# Shaping a nanobody against a cis-CaaD-like tautomerase

The target was a tautomerase cis-CaaD-like domain-containing protein from leotiomyceta.

Target sequence: MPLYDVEHVTPLDSGQQSALANAFTDLHATRFKTPRCFLNVRYTEVSRQVVFRGGKRATYIRVILRTRAGEQRSEELYDEHCRDIVRIWEEIVGKEGEMGLRMVWVLGALTTAVECVALPDPG

Starting nanobody, numbered sequentially along the chain: QVQLQESGGGLVQPGGSLRLSCAASGTFLSHSLSGWYRQAPGKERELVASIYRDGGTKYAESVEGRFTISRDNVKNTLYLQMNSLKPEDTAMYYCRDVILDSWGQGTQVTVSS

Every structure here was computed, and every verdict on binding came from a predicted interface rather than a measurement.

## CDR2 and CDR3 against the target's helices

Let's begin with Y52Q+K58G, which was predicted to impair binding severely. In the nanobody's CDR2, Tyr52 had rested on target Ala19, and Lys58 had made a hydrogen bond to the backbone of target Glu91. Glutamine offers less nonpolar surface than tyrosine, and glycine has no side chain to reach with. The variant could not be placed reliably on the target, so we had no new contacts to inspect. The starting design remained the parent, meaning the best design so far, on which the next step was built.

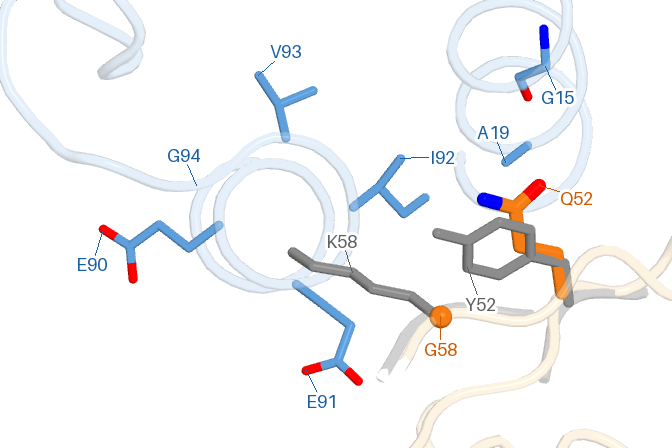
K58G and Y52Q laid onto the parent's pose, with old side chains gray, new ones orange, and target residues, including Ala19 and Glu91, blue. Only one of the repeated predictions is pictured each time, with dashes for its possible hydrogen bonds; the discussion ignores those that don't recur across predictions.

The second step, S32N+I99Y+D101E, was predicted to be very damaging. Ile99 in CDR3 had nestled among target Ala23, Asp26, Leu27 and Ile88. Binder Asp101 had formed a salt bridge with target Arg87, while Ser32 in CDR1 only grazed target Asp26. Tyrosine may have been too bulky for the largely nonpolar spot that held isoleucine, but with three substitutions and no credible complex, that remained a guess.

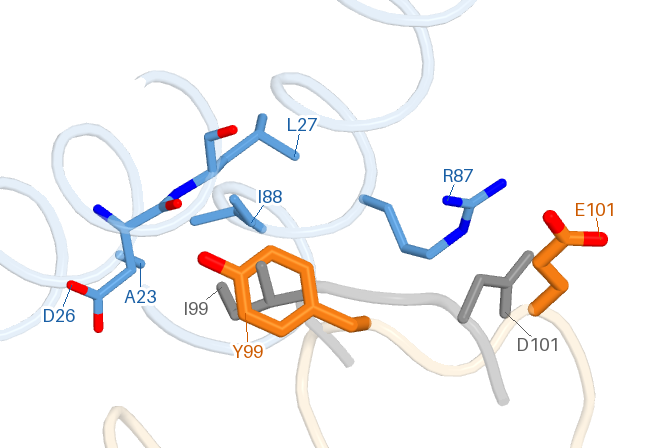
I99Y and D101E beside target Ala23, Asp26, Leu27, Arg87 and Ile88.

Next came Y52W+R53D+V98L, predicted to impair binding sharply. Binder Arg53, in CDR2, had lain against target Asn22 and Arg36 and made a salt bridge to Asp26. Aspartate there would replace that attraction with two neighboring negative charges, a plausible reason why no dependable pose emerged. However, the step also enlarged binder Tyr52, over target Ala19, and binder Val98, against target Arg87 and Glu91, so crowding could have contributed.

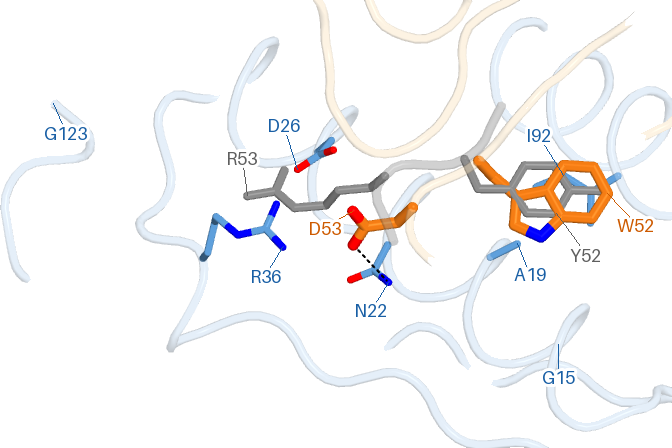
R53D and Y52W with target Ala19, Asn22, Asp26 and Arg36.

D54N+V98Q was predicted to be highly damaging, and left the nanobody's placement uncertain. Asp54 in CDR2 had hydrogen-bonded to target Ser18. Val98 in CDR3 had pressed against target Arg87 and Glu91, with its backbone bonded to Arg87. Asparagine can still form hydrogen bonds, so we might suspect the exchange of a compact valine for a long, polar glutamine, although the two effects were not separated.

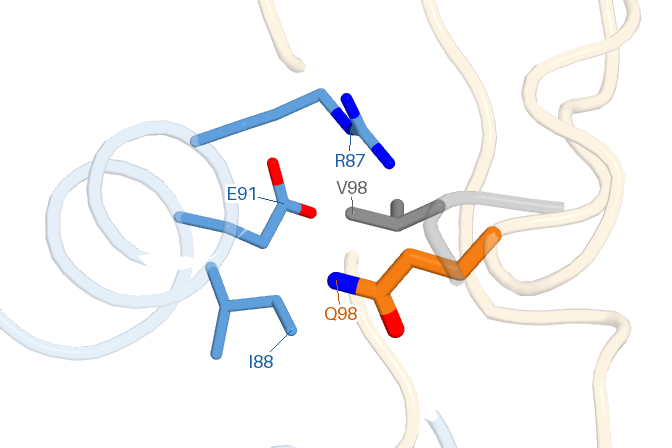
V98Q superimposed on the parent's pose, near target Arg87, Ile88 and Glu91.

In the fifth step, R53D+V98W was predicted to impair binding greatly. No convincing complex formed in the model. The charge reversal again removed the binder's partner for target Asp26, and tryptophan put a large double ring where valine had fitted against target Arg87 and Glu91. Either substitution might have been enough.

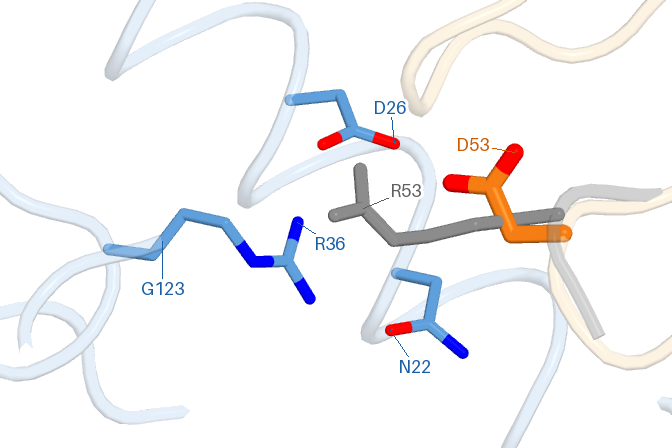
R53D laid onto the parent's pose, facing target Asn22, Asp26 and Arg36.

Then came K58I+L100W, predicted to be severely damaging. Isoleucine's side chain could not supply the hydrogen bond from binder Lys58 to the backbone of target Glu91. Leu100 in CDR3 had only brushed target Thr30 and Arg87, but light contact does not guarantee room for a tryptophan. Without a trustworthy pose, the cause stayed open.

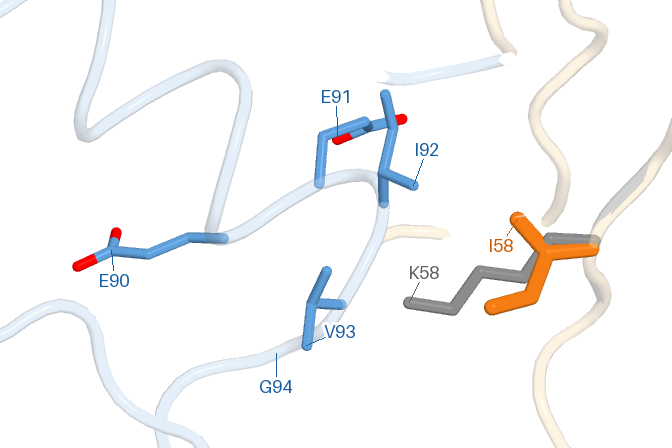
K58I overlaid on the parent's pose, beside the target stretch from Glu90 to Gly94.

Y52R+K58W was predicted to impair binding heavily, with no settled position for the nanobody. It placed a charge where binder Tyr52 had covered the methyl group of target Ala19, and a rigid ring where binder Lys58 had reached toward target Glu91. Both looked like possible mismatches. The parent was still the starting design.

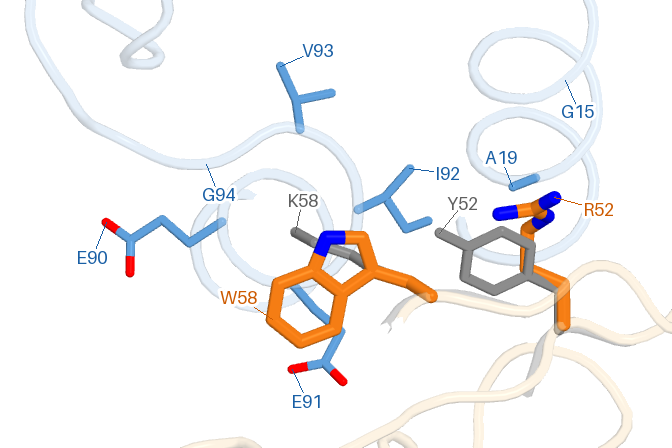
Y52R and K58W on the parent's pose, with target Ala19 and Glu90 through Gly94.

## Around target Arg87, Ala19 and Ile92

The eighth step, L100V+D101N in CDR3, was predicted to improve binding. Binder Leu100 had skimmed target Thr30 and Arg87, and the smaller valine skimmed only Thr30. Binder Asn101 still lay against target Arg87, but without the salt bridge that aspartate had made. Elsewhere, binder Asp54 lost its hydrogen bond to target Ser18.

Notice that these contacts did not explain the gain. An exposed salt bridge can be worth little, because both charges are already well served by water, and that may be why this one was dispensable. Both substitutions were carried forward in the new parent.

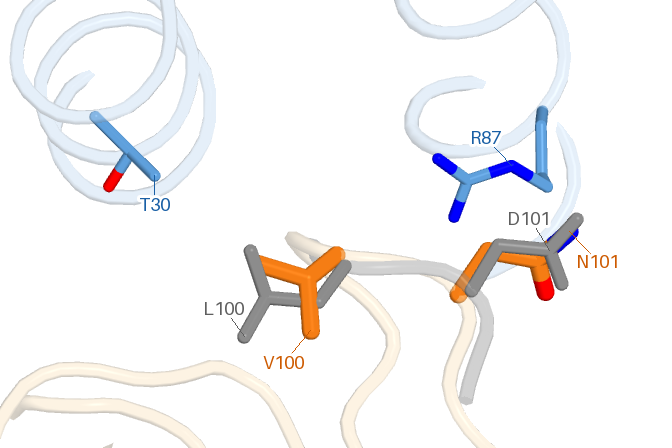
D101N and L100V next to target Thr30 and Arg87.

On that parent, S32V+Y52V was predicted to impair binding. Binder Val52 kept the contact that tyrosine had made with target Ala19, while binder Val32 lost serine's faint contact with target Asp26. A hydroxyl suits a neighboring carboxylate better than a hydrocarbon does, which might account for the decline, though shrinking position 52 could also have mattered. The pair was dropped.

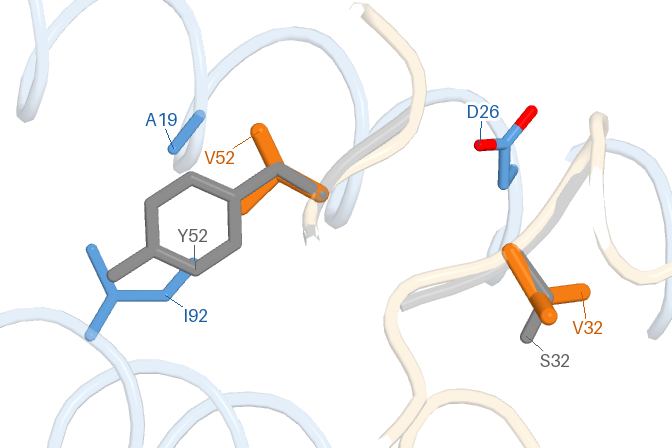
Y52V and S32V with target Ala19, Asp26 and Ile92.

L33I+N101Y was predicted to be strongly damaging and yielded no reliable complex. Leu33 in CDR1 had leaned on target Glu91 and Ile92, and binder Asn101 on target Arg87. Isoleucine branches closer to the backbone than leucine, and tyrosine is much larger than asparagine, so either may have spoiled the local fit.

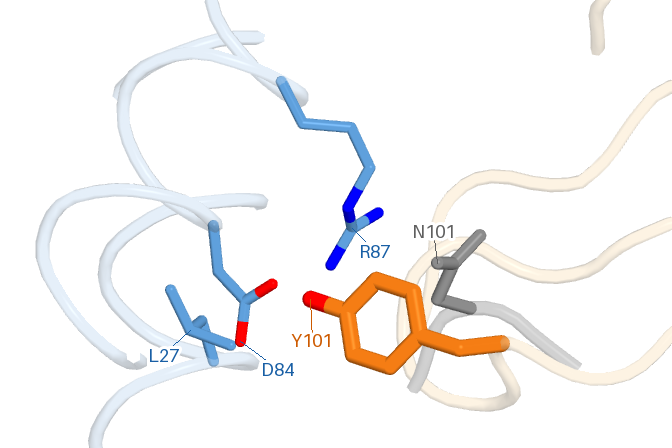
N101Y laid onto the parent's pose, near target Leu27, Asp84 and Arg87.

The eleventh step brought K58S+V98F, which was predicted to impair binding drastically. Serine was probably too short to reach the backbone of target Glu91 as lysine had. Phenylalanine may have crowded that same glutamate, where binder Val98 had sat, and disturbed the backbone hydrogen bond to target Arg87. The modelled pose was too uncertain to confirm either idea.

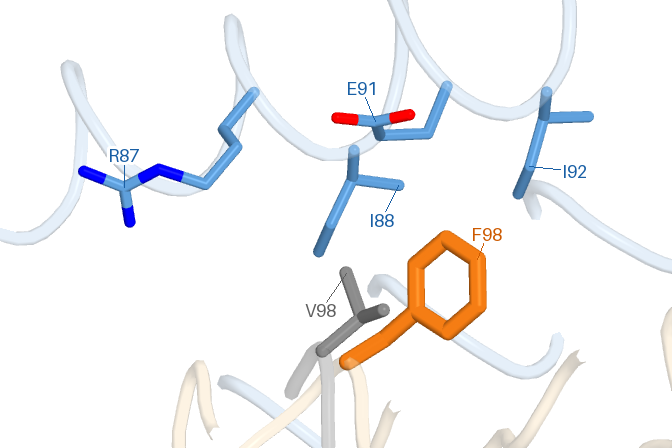
V98F among target Arg87, Ile88, Glu91 and Ile92.

L33F+Y52V was predicted to be advantageous. Binder Phe33 took over leucine's contacts with target Glu91 and Ile92, binder Val52 took over tyrosine's with target Ala19, and the hydrogen bond from binder Asp54 to target Ser18 returned.

Remember that Y52V had been part of a predicted loss on this very parent when paired with S32V. The difference therefore lay in its companion substitution. Perhaps a broader ring at position 33 covered the helix better and complemented a smaller residue at 52, but neither was tested alone. This variant became the parent.

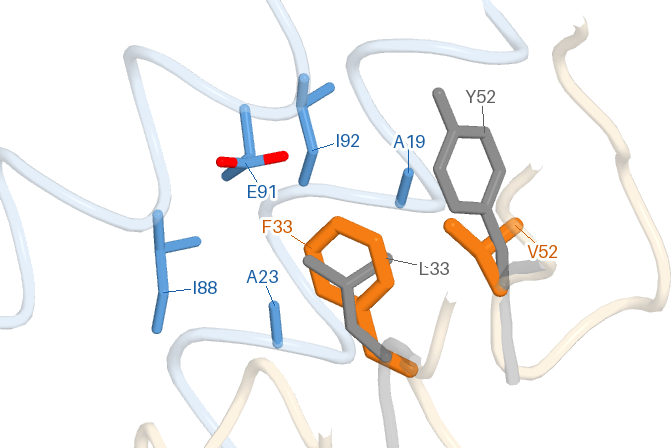
L33F and Y52V against target Ala19, Ala23, Ile88, Glu91 and Ile92.

## The surfaces facing target Asp26 and Glu91

F28Y+V52P+V100Y was predicted to be very damaging, leaving no well-defined binding mode. Phe28 in CDR1 had made no consistent contact, and binder Val100 had only glanced off target Thr30 and Arg87. Binder Val52 had sat on target Ala19, and proline, which restricts the backbone, might have distorted CDR2 there. Added bulk at position 100 was another candidate.

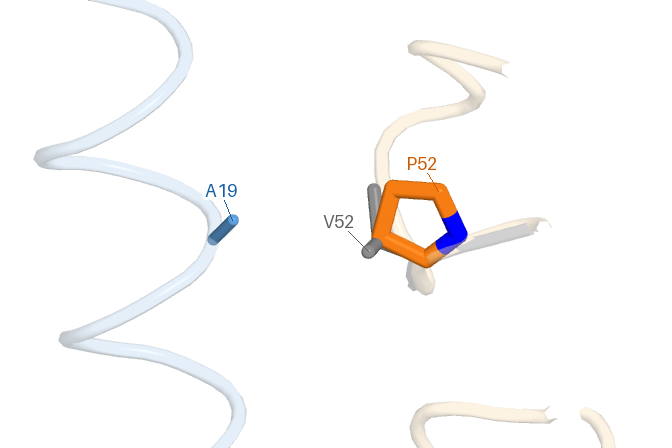
V52P superimposed on the parent's pose, opposite target Ala19.

The next step, S32Y+R96Y+I99Q, was predicted to impair binding severely. In this parent, Arg96 in CDR3 formed a salt bridge with target Glu91, despite lying near the like charge of target Arg87. Tyrosine would remove the attraction along with the repulsion. Glutamine at binder position 99 also brought a polar group to target Ala23 and Leu27, and tyrosine at 32 added bulk near target Asp26. With no dependable pose, the blame could not be divided.

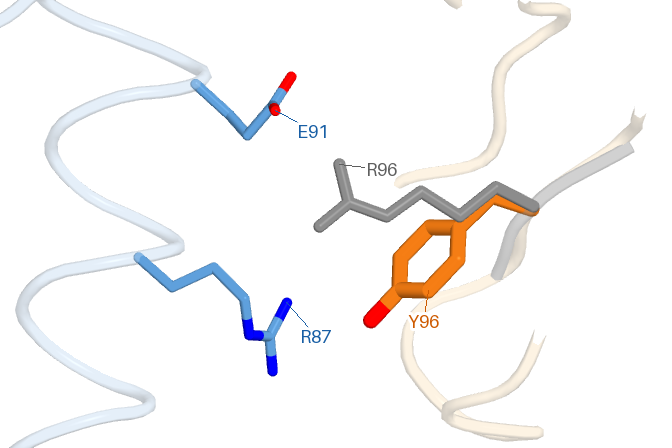
R96Y overlaid on the parent's pose, with target Arg87 and Glu91.

F33L+R53D+K58R was predicted to be highly damaging, and the nanobody again lacked a clear placement. The step returned leucine to the contact with target Glu91 and Ile92, kept a positive charge at binder position 58, and reversed the charge facing target Asp26. All three variants containing R53D had now fared badly. That suggested the salt bridge mattered more than relieving repulsion from target Arg36, although R53D never appeared alone.

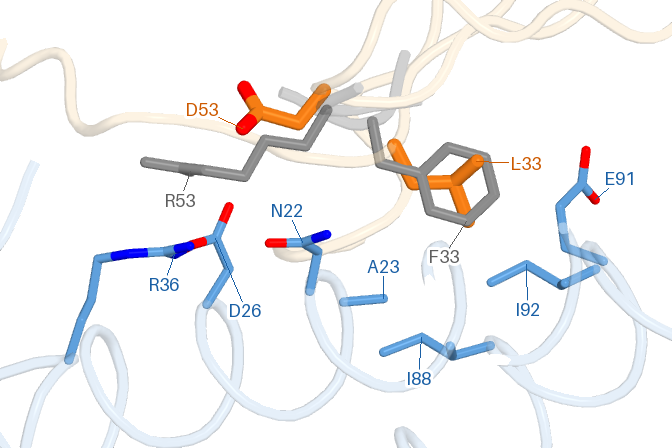
F33L and R53D with target Asn22, Asp26, Arg36, Glu91 and Ile92.

Then came H31L+S34V+S50F, which was predicted to improve binding. Ser50 in CDR2 had hydrogen-bonded to target Glu91 in the starting design, but had no stable contact in this parent. Phe50 now lay against that glutamate, whose side chain offers nonpolar carbons as well as a charge. Binder Phe33 also gained contact with target Ala23, while Glu91 lost its hydrogen bond from binder Lys58 and its packing with binder Val98.

The new ring may have filled spare space at the interface. Still, CDR1 positions 31 and 34, which made no lasting contact before or after, could have helped by shaping the nanobody. All three substitutions were kept.

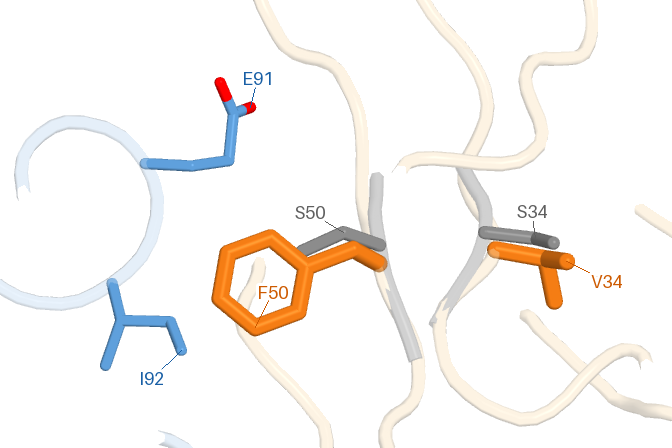
S50F and S34V with target Glu91 and Ile92.

## The interface as a whole

That step gave the best design, H31L+L33F+S34V+S50F+Y52V+L100V+D101N, a combination predicted to improve binding greatly over the start, with a confidently modelled interface.

Final sequence: QVQLQESGGGLVQPGGSLRLSCAASGTFLSLSFVGWYRQAPGKERELVAFIVRDGGTKYAESVEGRFTISRDNVKNTLYLQMNSLKPEDTAMYYCRDVIVNSWGQGTQVTVSS

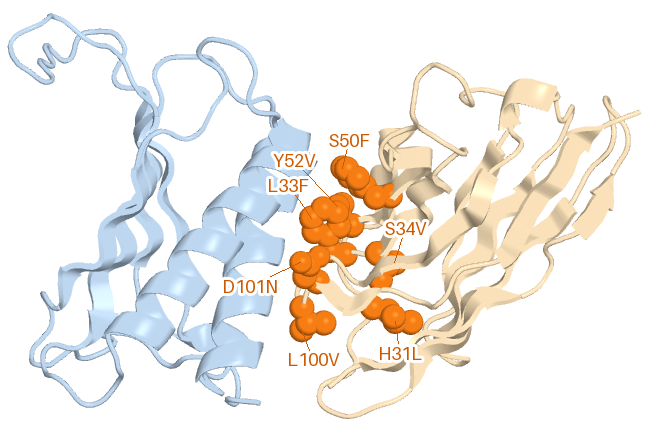
The whole final complex, with the target pale blue, the binder pale orange, and side chains that differ from the start as orange spheres.

So what did this target want from a binder? Around target Glu91, the predictions favored aromatic packing together with polar partners. Binder Phe33 and Phe50 lay against it, framework Tyr37 offered a hydrogen bond, and Arg96 supplied a salt bridge. Phe33 also reached target Ala23 and Ile92.

In CDR3, they favored compact side chains. Ile99 covered target Ala23, Asp26 and Leu27, the backbones of Val98 and Ile99 held target Arg87, and neutral Asn101 rested against that arginine, with a small valine at 100. Toward target Asp26, the favored design presented a positive Arg53 and a hydrogen-bonding Ser32. Alongside Phe33, valine at 52 sufficed for target Ala19, while binder Asp54 bonded to target Ser18.

The predictions disfavored variants with an acid at binder position 53, anything larger than valine at 98, tyrosine or glutamine at 99, large rings at 100 or 101, larger residues at 32, or glutamine, arginine, tryptophan or proline at 52. Every variant replacing Lys58 also fared badly, although its hydrogen bond was absent from the best design. Since all these substitutions came in combinations, treat each warning as provisional. Overall, the predictions favored keeping CDR3 compact, preserving the positive partners of target Asp26 and Glu91, and placing aromatic bulk at binder positions 33 and 50.